The starting design is a 119-residue nanobody set against a NUDIX domain-containing protein from Soehngenia longivitae. All structures and binding effects here are computed; none comes from a laboratory measurement.

Target sequence: MVMIMLINYFVTAFLRYNNSFLLQKRSEEAKIAPGMWYGVGGHIESNEFQTPNVAILREIYEETGLDSNVIDSINLKYVALNYEDSIYINYIYFGSIKTNKVIANDEGDLTFVEIEEIKLKKFHPLISACLEHGINDNSNAIYTAILDVNGNTKFVEIRGEIDER

Starting nanobody: QVQLVESGGGLVQAGGSLRLSCTASGRTFGLSYMAWFRQAPGKEREFLATVFGSGGYTYYMDSVKGRFTISRDKGKNTVYLQMDSLKPEDTAVYYCTAARDFFSKEAYWGQGTQVTVSS

This is the structural model for those sequences.
């Protein structure tokens, strides 16, 4: 008997330009989740497990053509977790960019979506919860975001030791 | 290395109901995405509904919302499509799909099951 716990690692970026976020809509012809919206991101490579900041910059460049020259900021905001049959860990970054000039890939539709229009888009619930929370949280806090079995997301701030002696 | 087998198709009169099943076998652990598509004669393949995880989130296309219900038996690696208030335009081959996650490069597909709705 073999017991297996599969762990999946992802990075996602929500990149802001003015009053909009750079988002993608999966093609209506896609095999997986057609027509659903997401940020910029993907799987972490095996050599990136300790460096999700490297992984997210690689994904941003590959998917949008944006490099560090046009990224004003990019900071980890959520460690998003889903742990039903497998463990899913998504390192979610919020950032800002200096330009709206992107080089789209063939099938994904890169779109700058006004913040007011985001609620009209269909997302995975963990992803939409993190995006909505992050839009409204101006702090530098980092959170765990946990999707429960009922589809609800709970946020808990990650705190370090602050009382040294 | 995952096989998907649909069943439950057939002929039904308009206004009737059918329940489709799709069972995954092989290396089925970690399949967090399961969905139904259909393809009517002469038309492009159409996404219908998806369920993520053990069933905590479902998403439906407007054309079937309220009439179709997707569900998953997490213990049996089976996804269902309950189809109610069937219309002749629902006539199609129905396919199930599965993938590990949203970012997977591959999706597994079943062979399809025919649904015919007579007027």
């Amino acid at each position: 008997m073999v017991m297996i716990m599969l762990i999946n690692y992802f990075v996602t970026a929500f990149l802001r330009y003015n009053n909009s976020f750079l988002l993608q809509k999966r093609s209506e012809e896609a095999k997986i989740a057609p027509g659903m919206w997401y940020g910029v991101g993907g799987h972490i490579e095996s050599n990136e497990f300790q460096t999700p900041n490297v992984a997210i910059l690689r994904e941003i460049y590959e998917e949008t053509g944006l490099d560090s020259n046009v990224i004003d900021s990019i900071n980890l905001k959520y460690v998003a977790l889903n742990y039903e049959d497998s463990i899913y860990i998504n390192y979610i970054y919020f950032g800002s960019i200096k330009t709206n000039k992107v080089i789209a890939n063939d099938e994904g539709d890169l779109t700058f979506v006004e913040i007011e229009e985001i609620k009209l888009k269909k997302f995975h619930p963990l992803i939409s919860a993190c995006l909505e929370h992050g839009i409204n949280d101006n702090s530098n806090a980092i959170y765990t975001a946990i999707l429960d079995v009922n589809g609800n997301t709970k946020f808990v701030e990650i705190r370090g030791e602050i009382d040294e002696r | 290395q995952v096989q998907l087998v649909e069943s439950g198709g057939g002929l039904v009169q308009a206004g009737g109901s059918l329940r489709l099943s799709c069972t995954a076998s092989g290396r089925t652990f970690g399949l967090s995405y399961m969905a139904w598509f259909r393809q009517a004669p002469g038309k492009e393949r159409e996404f219908l509904a998806t369920v993520f995880g053990s069933g905590g989130y479902t998403y439906y296309m407007d054309s079937v919302k309220g009439r179709f219900t997707i569900s998953r038996d997490k213990g049996k690696n089976t996804v269902y499509l309950q189809m109610d208030s069937l219309k002749p335009e629902d006539t199609a081959v129905y396919y199930c799909t599965a993938a590990r996650d949203f970012f997977s490069k591959e999706a597994y597909w079943g062979q399809g099951t025919q649904v015919t709705v007579s007027s």

Residues are numbered sequentially along each chain, not by an antibody scheme. In the binder's CDR1 loop, Tyr33 rests on target Ile32 and Ala33. In CDR2, Phe52, Tyr57 and Tyr59 cover target Met36, Lys122, His124 and Pro125, while Ser54 hydrogen-bonds to target Glu84. In CDR3, Phe102 and Phe103 meet a surface that includes target Phe10, Arg26 and Tyr38. Framework residues Phe37 and Phe47 lie against target Pro34.

Every replacement is in the binder, and each mutant is compared with its parent, the best design so far.

Q: Is the mutant with lysine in place of Tyr33 and asparagine in place of Gly53 predicted to be a stronger binder?

A: No, it is predicted to be far weaker. In the parent, Tyr33 covers target Ile32 and Ala33 and hydrogen-bonds to the latter's backbone, while Gly53 grazes target Glu84. The mutant cannot be placed reliably, so its contacts are unknown. Lysine may suit that nonpolar patch poorly, or position 53 may lack room for a side chain.

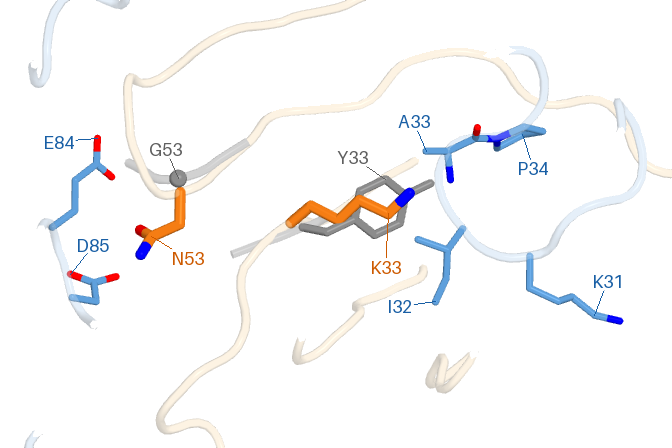
Lysine in place of Tyr33 and asparagine in place of Gly53, overlaid on the parent's pose, with old side chains gray, new ones orange, and target residues including Ile32, Ala33 and Glu84 blue. These views use one predicted model apiece and draw its polar contacts as dashes; the text counts only contacts that most of the models share.

Q: Would threonine in place of Ser54 and tyrosine in place of Arg100 make a stronger or a weaker predicted binder?

A: Neither; the prediction is about the same, and the parent stays. Thr54 leans against target Glu84 without serine's hydrogen bonds. Tyr100 in CDR3 keeps arginine's bond to target Tyr88. That bond uses the binder's backbone, which may explain why a different side chain is tolerated.

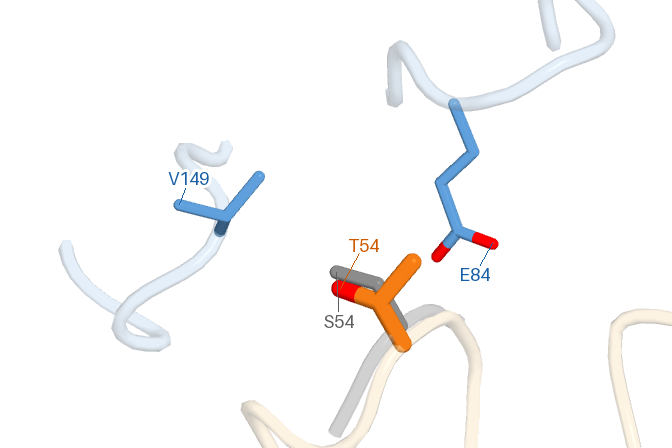
Threonine in place of Ser54, beside target Glu84 and Val149.

Q: If tyrosine in place of Gly53, leucine in place of Tyr59 and serine in place of Phe103 were the only differences from the parent, would predicted binding remain the same?

A: No, it is expected to fall sharply, and no dependable pose emerges. The parent's Phe103 lies against target Phe10, Tyr38 and Gly41 through His43, a surface that little serine could hardly cover. Losing Tyr59's ring beside target Met36 and Lys122, or adding bulk at position 53, could also contribute.

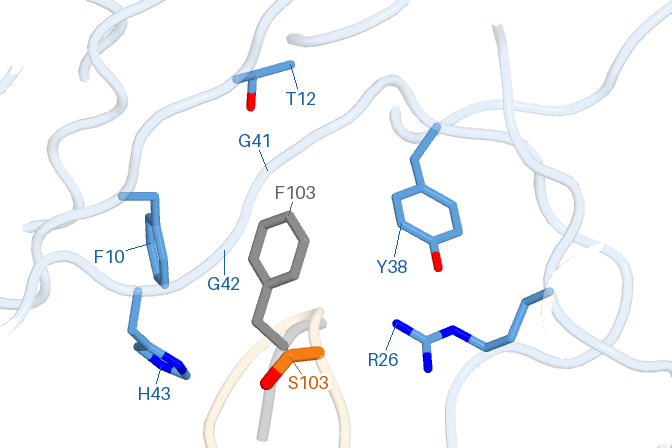
Serine in place of Phe103, overlaid on the parent's pose near target Phe10, Tyr38 and His43.

Q: Does arginine in place of Tyr59, with tyrosine in place of Asp101, raise predicted binding?

A: It doesn't; it lowers it greatly in the model. Asp101 in the parent's CDR3 touches target Phe10 and hydrogen-bonds to target His43, but the mutant's placement is uncertain. Tyrosine may be too large there, and Arg59 would bring positive charge near target Lys122.

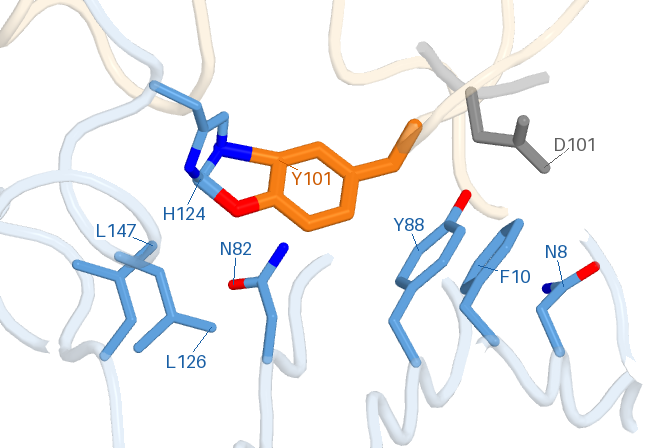
Tyrosine in place of Asp101, with target Phe10, Tyr88 and His124.

Q: Is the mutant with phenylalanine in place of Tyr33 and arginine in place of Ser104 predicted to be affinity-enhancing, affinity-reducing or neutral?

A: Strongly affinity-reducing, by prediction, with no trustworthy pose. Phenylalanine keeps the ring but lacks the hydroxyl that can bond to the backbone of target Ala33. Ser104 in CDR3 only skims target Ile32 and His43, where a long, charged arginine may not fit. Either replacement could be responsible.

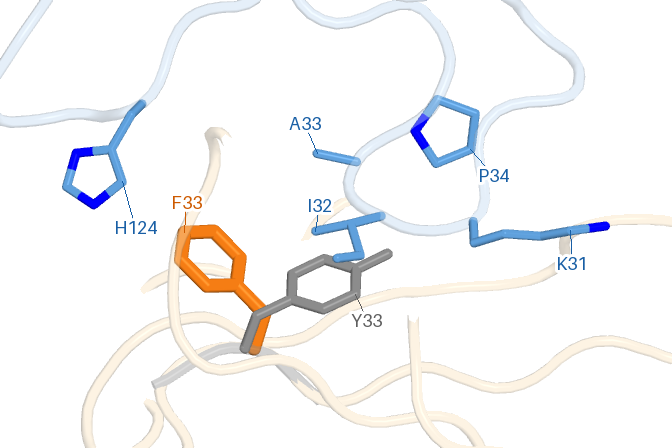
Phenylalanine in place of Tyr33, beside target Ile32, Ala33 and Pro34.

Q: Do alanine in place of Gly55 and tyrosine in place of Phe103 confer improved recognition of the target in the model?

A: Yes, predicted recognition improves, and this mutant becomes the parent. Ala55 in CDR2 brushes target Val149, Asn150 and Gly151, where glycine has no lasting contact. Tyr103 keeps phenylalanine's partners. Elsewhere, binder Ser32 takes over from Ser54 in bonding to target Glu84, and binder Phe52 reaches target Pro125. The gain may reflect this resettling, but neither replacement is isolated.

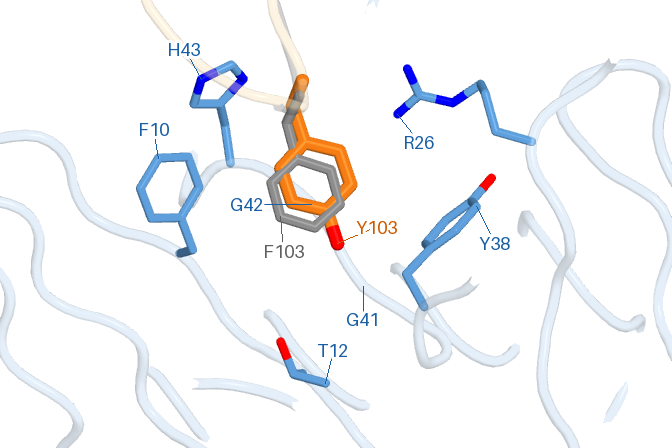
Tyrosine in place of Phe103, with target Phe10, Tyr38 and His43.

Q: Is the mutant with leucine in place of Gly30, asparagine in place of Phe52 and leucine in place of Tyr59 a stronger predicted binder?

A: No, it is computed to be much weaker, and its position is unresolved. The parent's Gly30 in CDR1 bonds through its backbone to target Asp85 and Tyr88, an arrangement a side chain might disturb. The other replacements remove rings that cover target Met36, Lys122, His124 and Pro125, and polar asparagine seems an especially poor substitute.

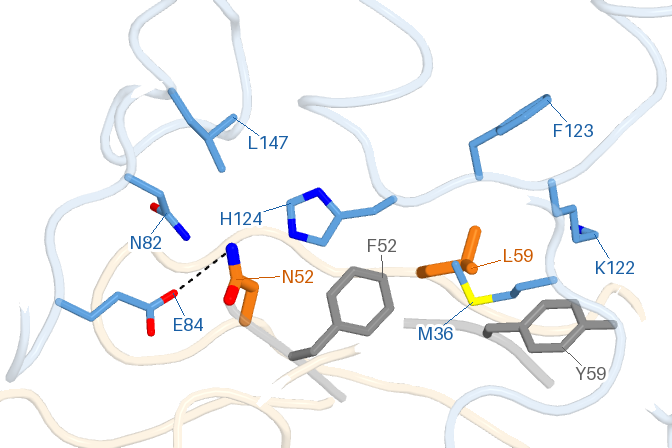
Asparagine in place of Phe52 and leucine in place of Tyr59, near target Met36, Lys122 and His124.

Q: Would lysine in place of Arg100 and valine in place of Phe102 make a stronger or a weaker candidate in the prediction?

A: Far weaker, the prediction suggests, with no settled pose. The parent's Phe102 nestles against target Arg26, Ala33 and Tyr38. Lysine preserves the charge at position 100, so the shorter reach of valine is the likelier cause, though it is not tested alone.

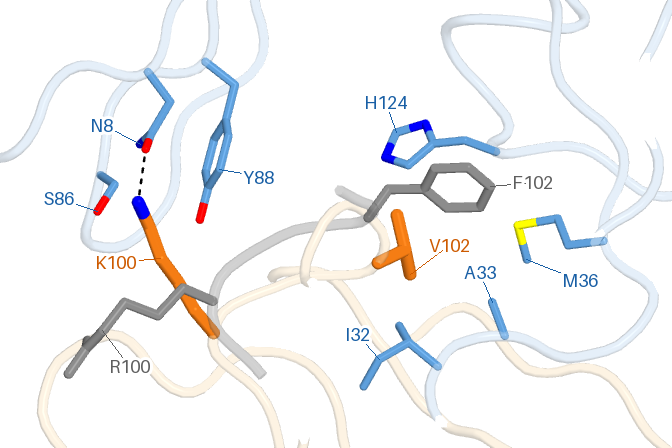
Valine in place of Phe102 and lysine in place of Arg100, with target Ala33, Met36 and Tyr88.

Q: With glutamate in place of Gly30, arginine in place of Gly53 and lysine in place of Tyr57, would modelled binding remain the same?

A: No, it is predicted to drop steeply, and the mutant's contacts cannot be assigned. The parent's Tyr57 lies on target Pro125, Leu147 and Gly151, a nonpolar patch that probably prefers a ring to a charge. Glu30 might also repel target Asp85, and losing both glycines could strain the loops.

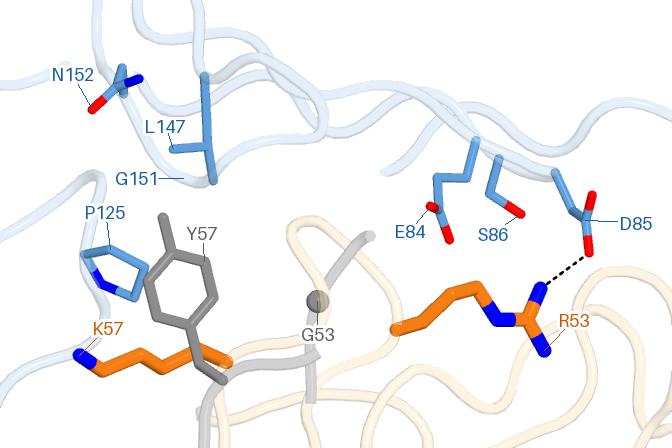
Lysine in place of Tyr57 and arginine in place of Gly53, with target Glu84, Pro125 and Leu147.

Q: Do arginine in place of Ser54, phenylalanine in place of Tyr57 and histidine in place of Asp101 raise predicted binding?

A: They do, in the model, and all three carry forward. Where serine makes only glancing contact, Arg54 lies along target Tyr83, Glu84 and Val149 and bonds to the backbone of that tyrosine. Its charge plausibly suits this acidic neighborhood. Phe57 keeps the ring contacts but gives up a hydrogen bond to target Gly151. His101 trades target Phe10 and His43 for Tyr88, and binder Phe102 gains target Met36 and His124. The individual contributions cannot be separated.

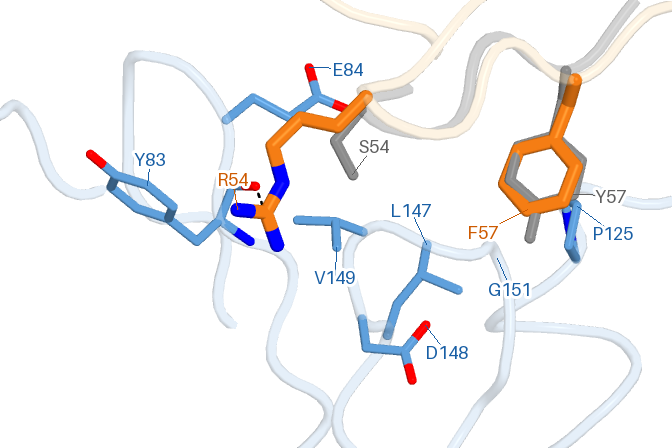
Phenylalanine in place of Tyr57 and arginine in place of Ser54, with target Tyr83, Glu84, Pro125 and Leu147.

Q: Does the mutant with asparagine in place of Ser32 and aspartate in place of Ala55 compute as affinity-enhancing, affinity-reducing or neutral?

A: It computes as markedly affinity-reducing, without a reliable pose. The parent's Ser32 in CDR1 bonds to target Glu84, and Ala55 borders target Val149 through Gly151. Aspartate may be costly there, since a charge partly withdrawn from water needs a partner, but this pair cannot establish that.

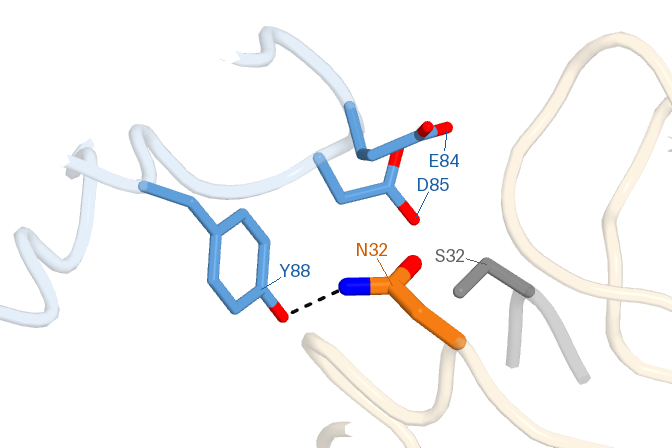
Asparagine in place of Ser32, near target Glu84, Asp85 and Tyr88.

Q: Do asparagine in place of Ser32 and alanine in place of Tyr33 improve predicted recognition?

A: No, predicted recognition becomes far worse. Asn32 touches target Glu84 without serine's hydrogen bond. The new alanine still reaches target Ile32 but loses both the packing and the backbone bond with target Ala33. Binder Tyr103 also leaves target Phe10. New hydrogen bonds from binder Thr50 and Tyr59 to the target's backbone apparently do not compensate, and the missing tyrosine is the likelier cause.

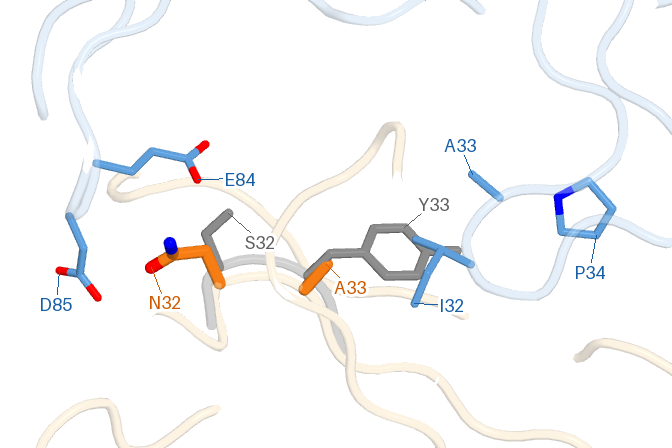
Alanine in place of Tyr33 and asparagine in place of Ser32, with target Ile32, Ala33 and Glu84.

Q: Is the mutant with valine in place of Phe52, methionine in place of Phe102 and aspartate in place of Tyr103 expected to bind more strongly?

A: No, it is expected to bind far more weakly, and no clear placement is found. In the parent these rings cover target Phe10, Ala33, Met36, His124 and Pro125. Valine and methionine are nonpolar but lack flat faces, and aspartate brings a charge, so much of that packing is probably lost.

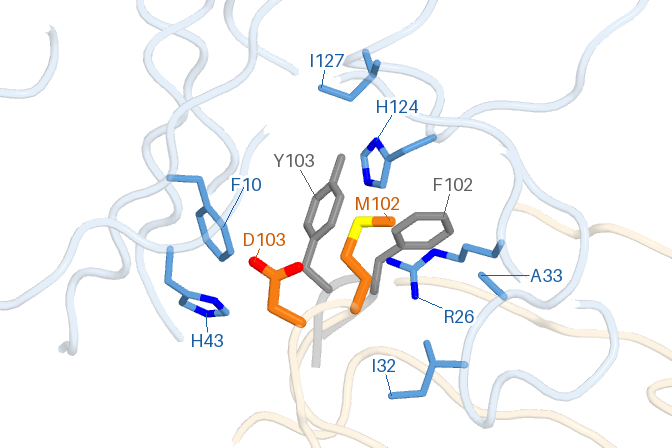
Methionine in place of Phe102 and aspartate in place of Tyr103, overlaid on the parent's pose near target Phe10, Ala33 and His124.

Q: Would asparagine in place of Ser32 and tryptophan in place of Tyr103 make a stronger or a weaker predicted binder?

A: Stronger, it seems from the model, and this mutant is the new parent. Tyr103 at this stage rests only on target Phe10, whereas the larger Trp103 spans target Phe10, Tyr88 and His124. Asn32 lies against target Glu84 and hydrogen-bonds to target Asp85, which loses its bond to binder Gly30. Fuller aromatic packing is a plausible explanation, although asparagine may contribute. Its presence here also suggests that its partners caused the earlier losses.

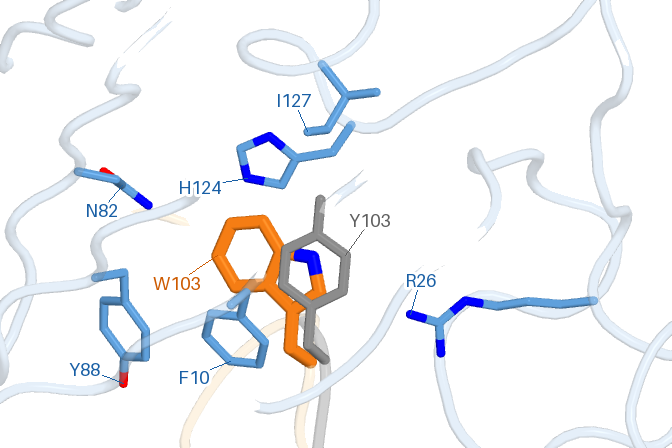
Tryptophan in place of Tyr103, among target Phe10, Tyr88 and His124.

Q: If leucine in place of Phe57 and glycine in place of Ser104 were the only differences, would predicted binding remain the same?

A: No, a large decrease is predicted, and the pose is uncertain. Leucine may cover target Pro125, Leu147 and Gly151 less well than the ring does. Ser104 scarcely meets target Ile32, but glycine could loosen CDR3.

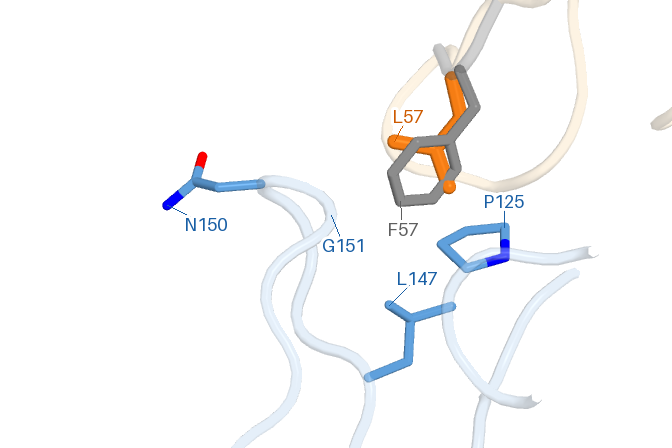
Leucine in place of Phe57, beside target Pro125, Leu147 and Gly151.

Q: Do serine in place of Phe52, leucine in place of Tyr59 and threonine in place of His101 raise computed binding?

A: They don't; computed binding is much lower, with no convincing pose. Each removes a ring from the interface: Phe52 from target His124 and Pro125, Tyr59 from target Met36 and Lys122, and His101 from target Tyr88. The smaller side chains probably leave gaps.

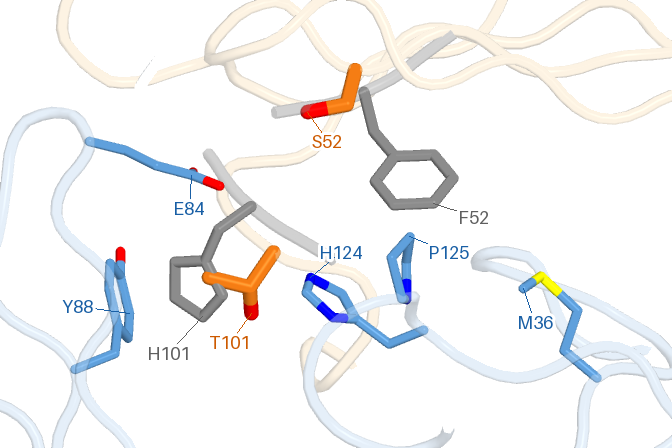
Threonine in place of His101 and serine in place of Phe52, overlaid on the parent's pose near target Tyr88, His124 and Pro125.

Q: Is the mutant with tyrosine in place of Arg54 and valine in place of Ser104 predicted to be affinity-enhancing, affinity-reducing or neutral?

A: Heavily affinity-reducing, by prediction. Tyr54 keeps arginine's contacts with target Tyr83, Glu84 and Val149 and adds hydrogen bonds to target Asp85. Val104, like serine, just grazes target Ile32. These contacts do not explain the loss, though the missing positive charge or strain in CDR3 might.

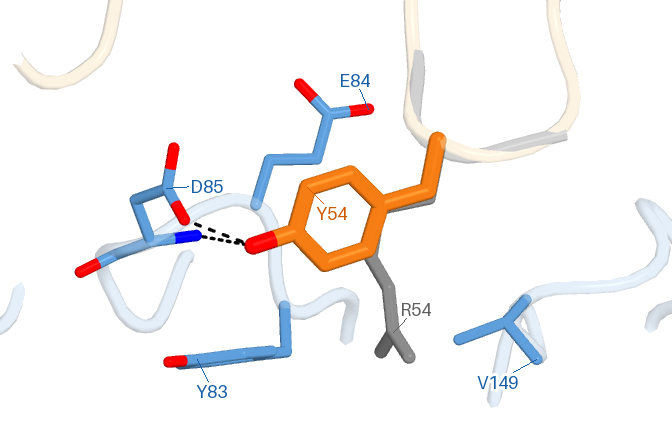
Tyrosine in place of Arg54, with target Tyr83, Glu84, Asp85 and Val149.

The best design overall carries Asn32, Arg54, Ala55, Phe57, His101 and Trp103. It is predicted to bind far better than the starting design, and its interface is modelled with confidence.

Final nanobody: QVQLVESGGGLVQAGGSLRLSCTASGRTFGLNYMAWFRQAPGKEREFLATVFGRAGFTYYMDSVKGRFTISRDKGKNTVYLQMDSLKPEDTAVYYCTAARHFWSKEAYWGQGTQVTVSS

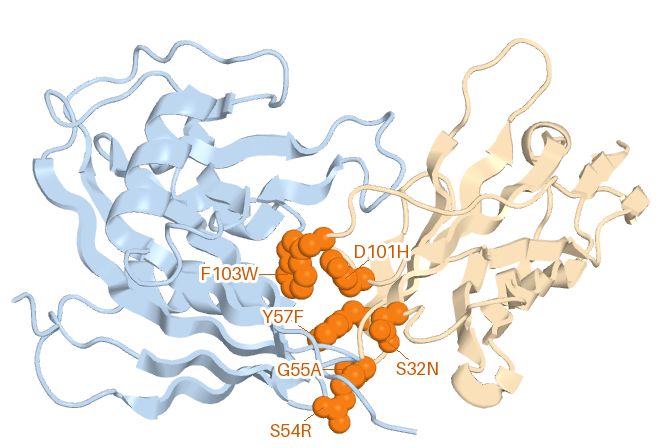
The final complex, with the target pale blue, the binder pale orange and side chains that differ from the start as orange spheres.

The predictions favor a binder that covers this target with aromatic rings. In CDR3, that means Trp103 against target Phe10, Tyr88 and His124, Phe102 against target Ala33, Met36 and His124, and His101 beside target Tyr88. In CDR2, rings at 52, 57 and 59 cover target Met36, Lys122, His124, Pro125 and Leu147, with no hydroxyl needed at 57. In CDR1, Tyr33 offers both a ring for target Ile32 and a hydrogen bond to the backbone of target Ala33.

Around the target's acidic Glu84 and Asp85, the predictions favor polar or positive binder residues: Asn32, Arg54 and Arg100, which forms a salt bridge with target Asp85 in the final design. They also favor keeping Gly30, Gly53 and Ser104, with a small alanine at 55. They disfavor trading interface rings for small, aliphatic or charged side chains, and adding bulk or charge at those compact loop positions. Because every mutant combines replacements, each single-position preference remains an inference.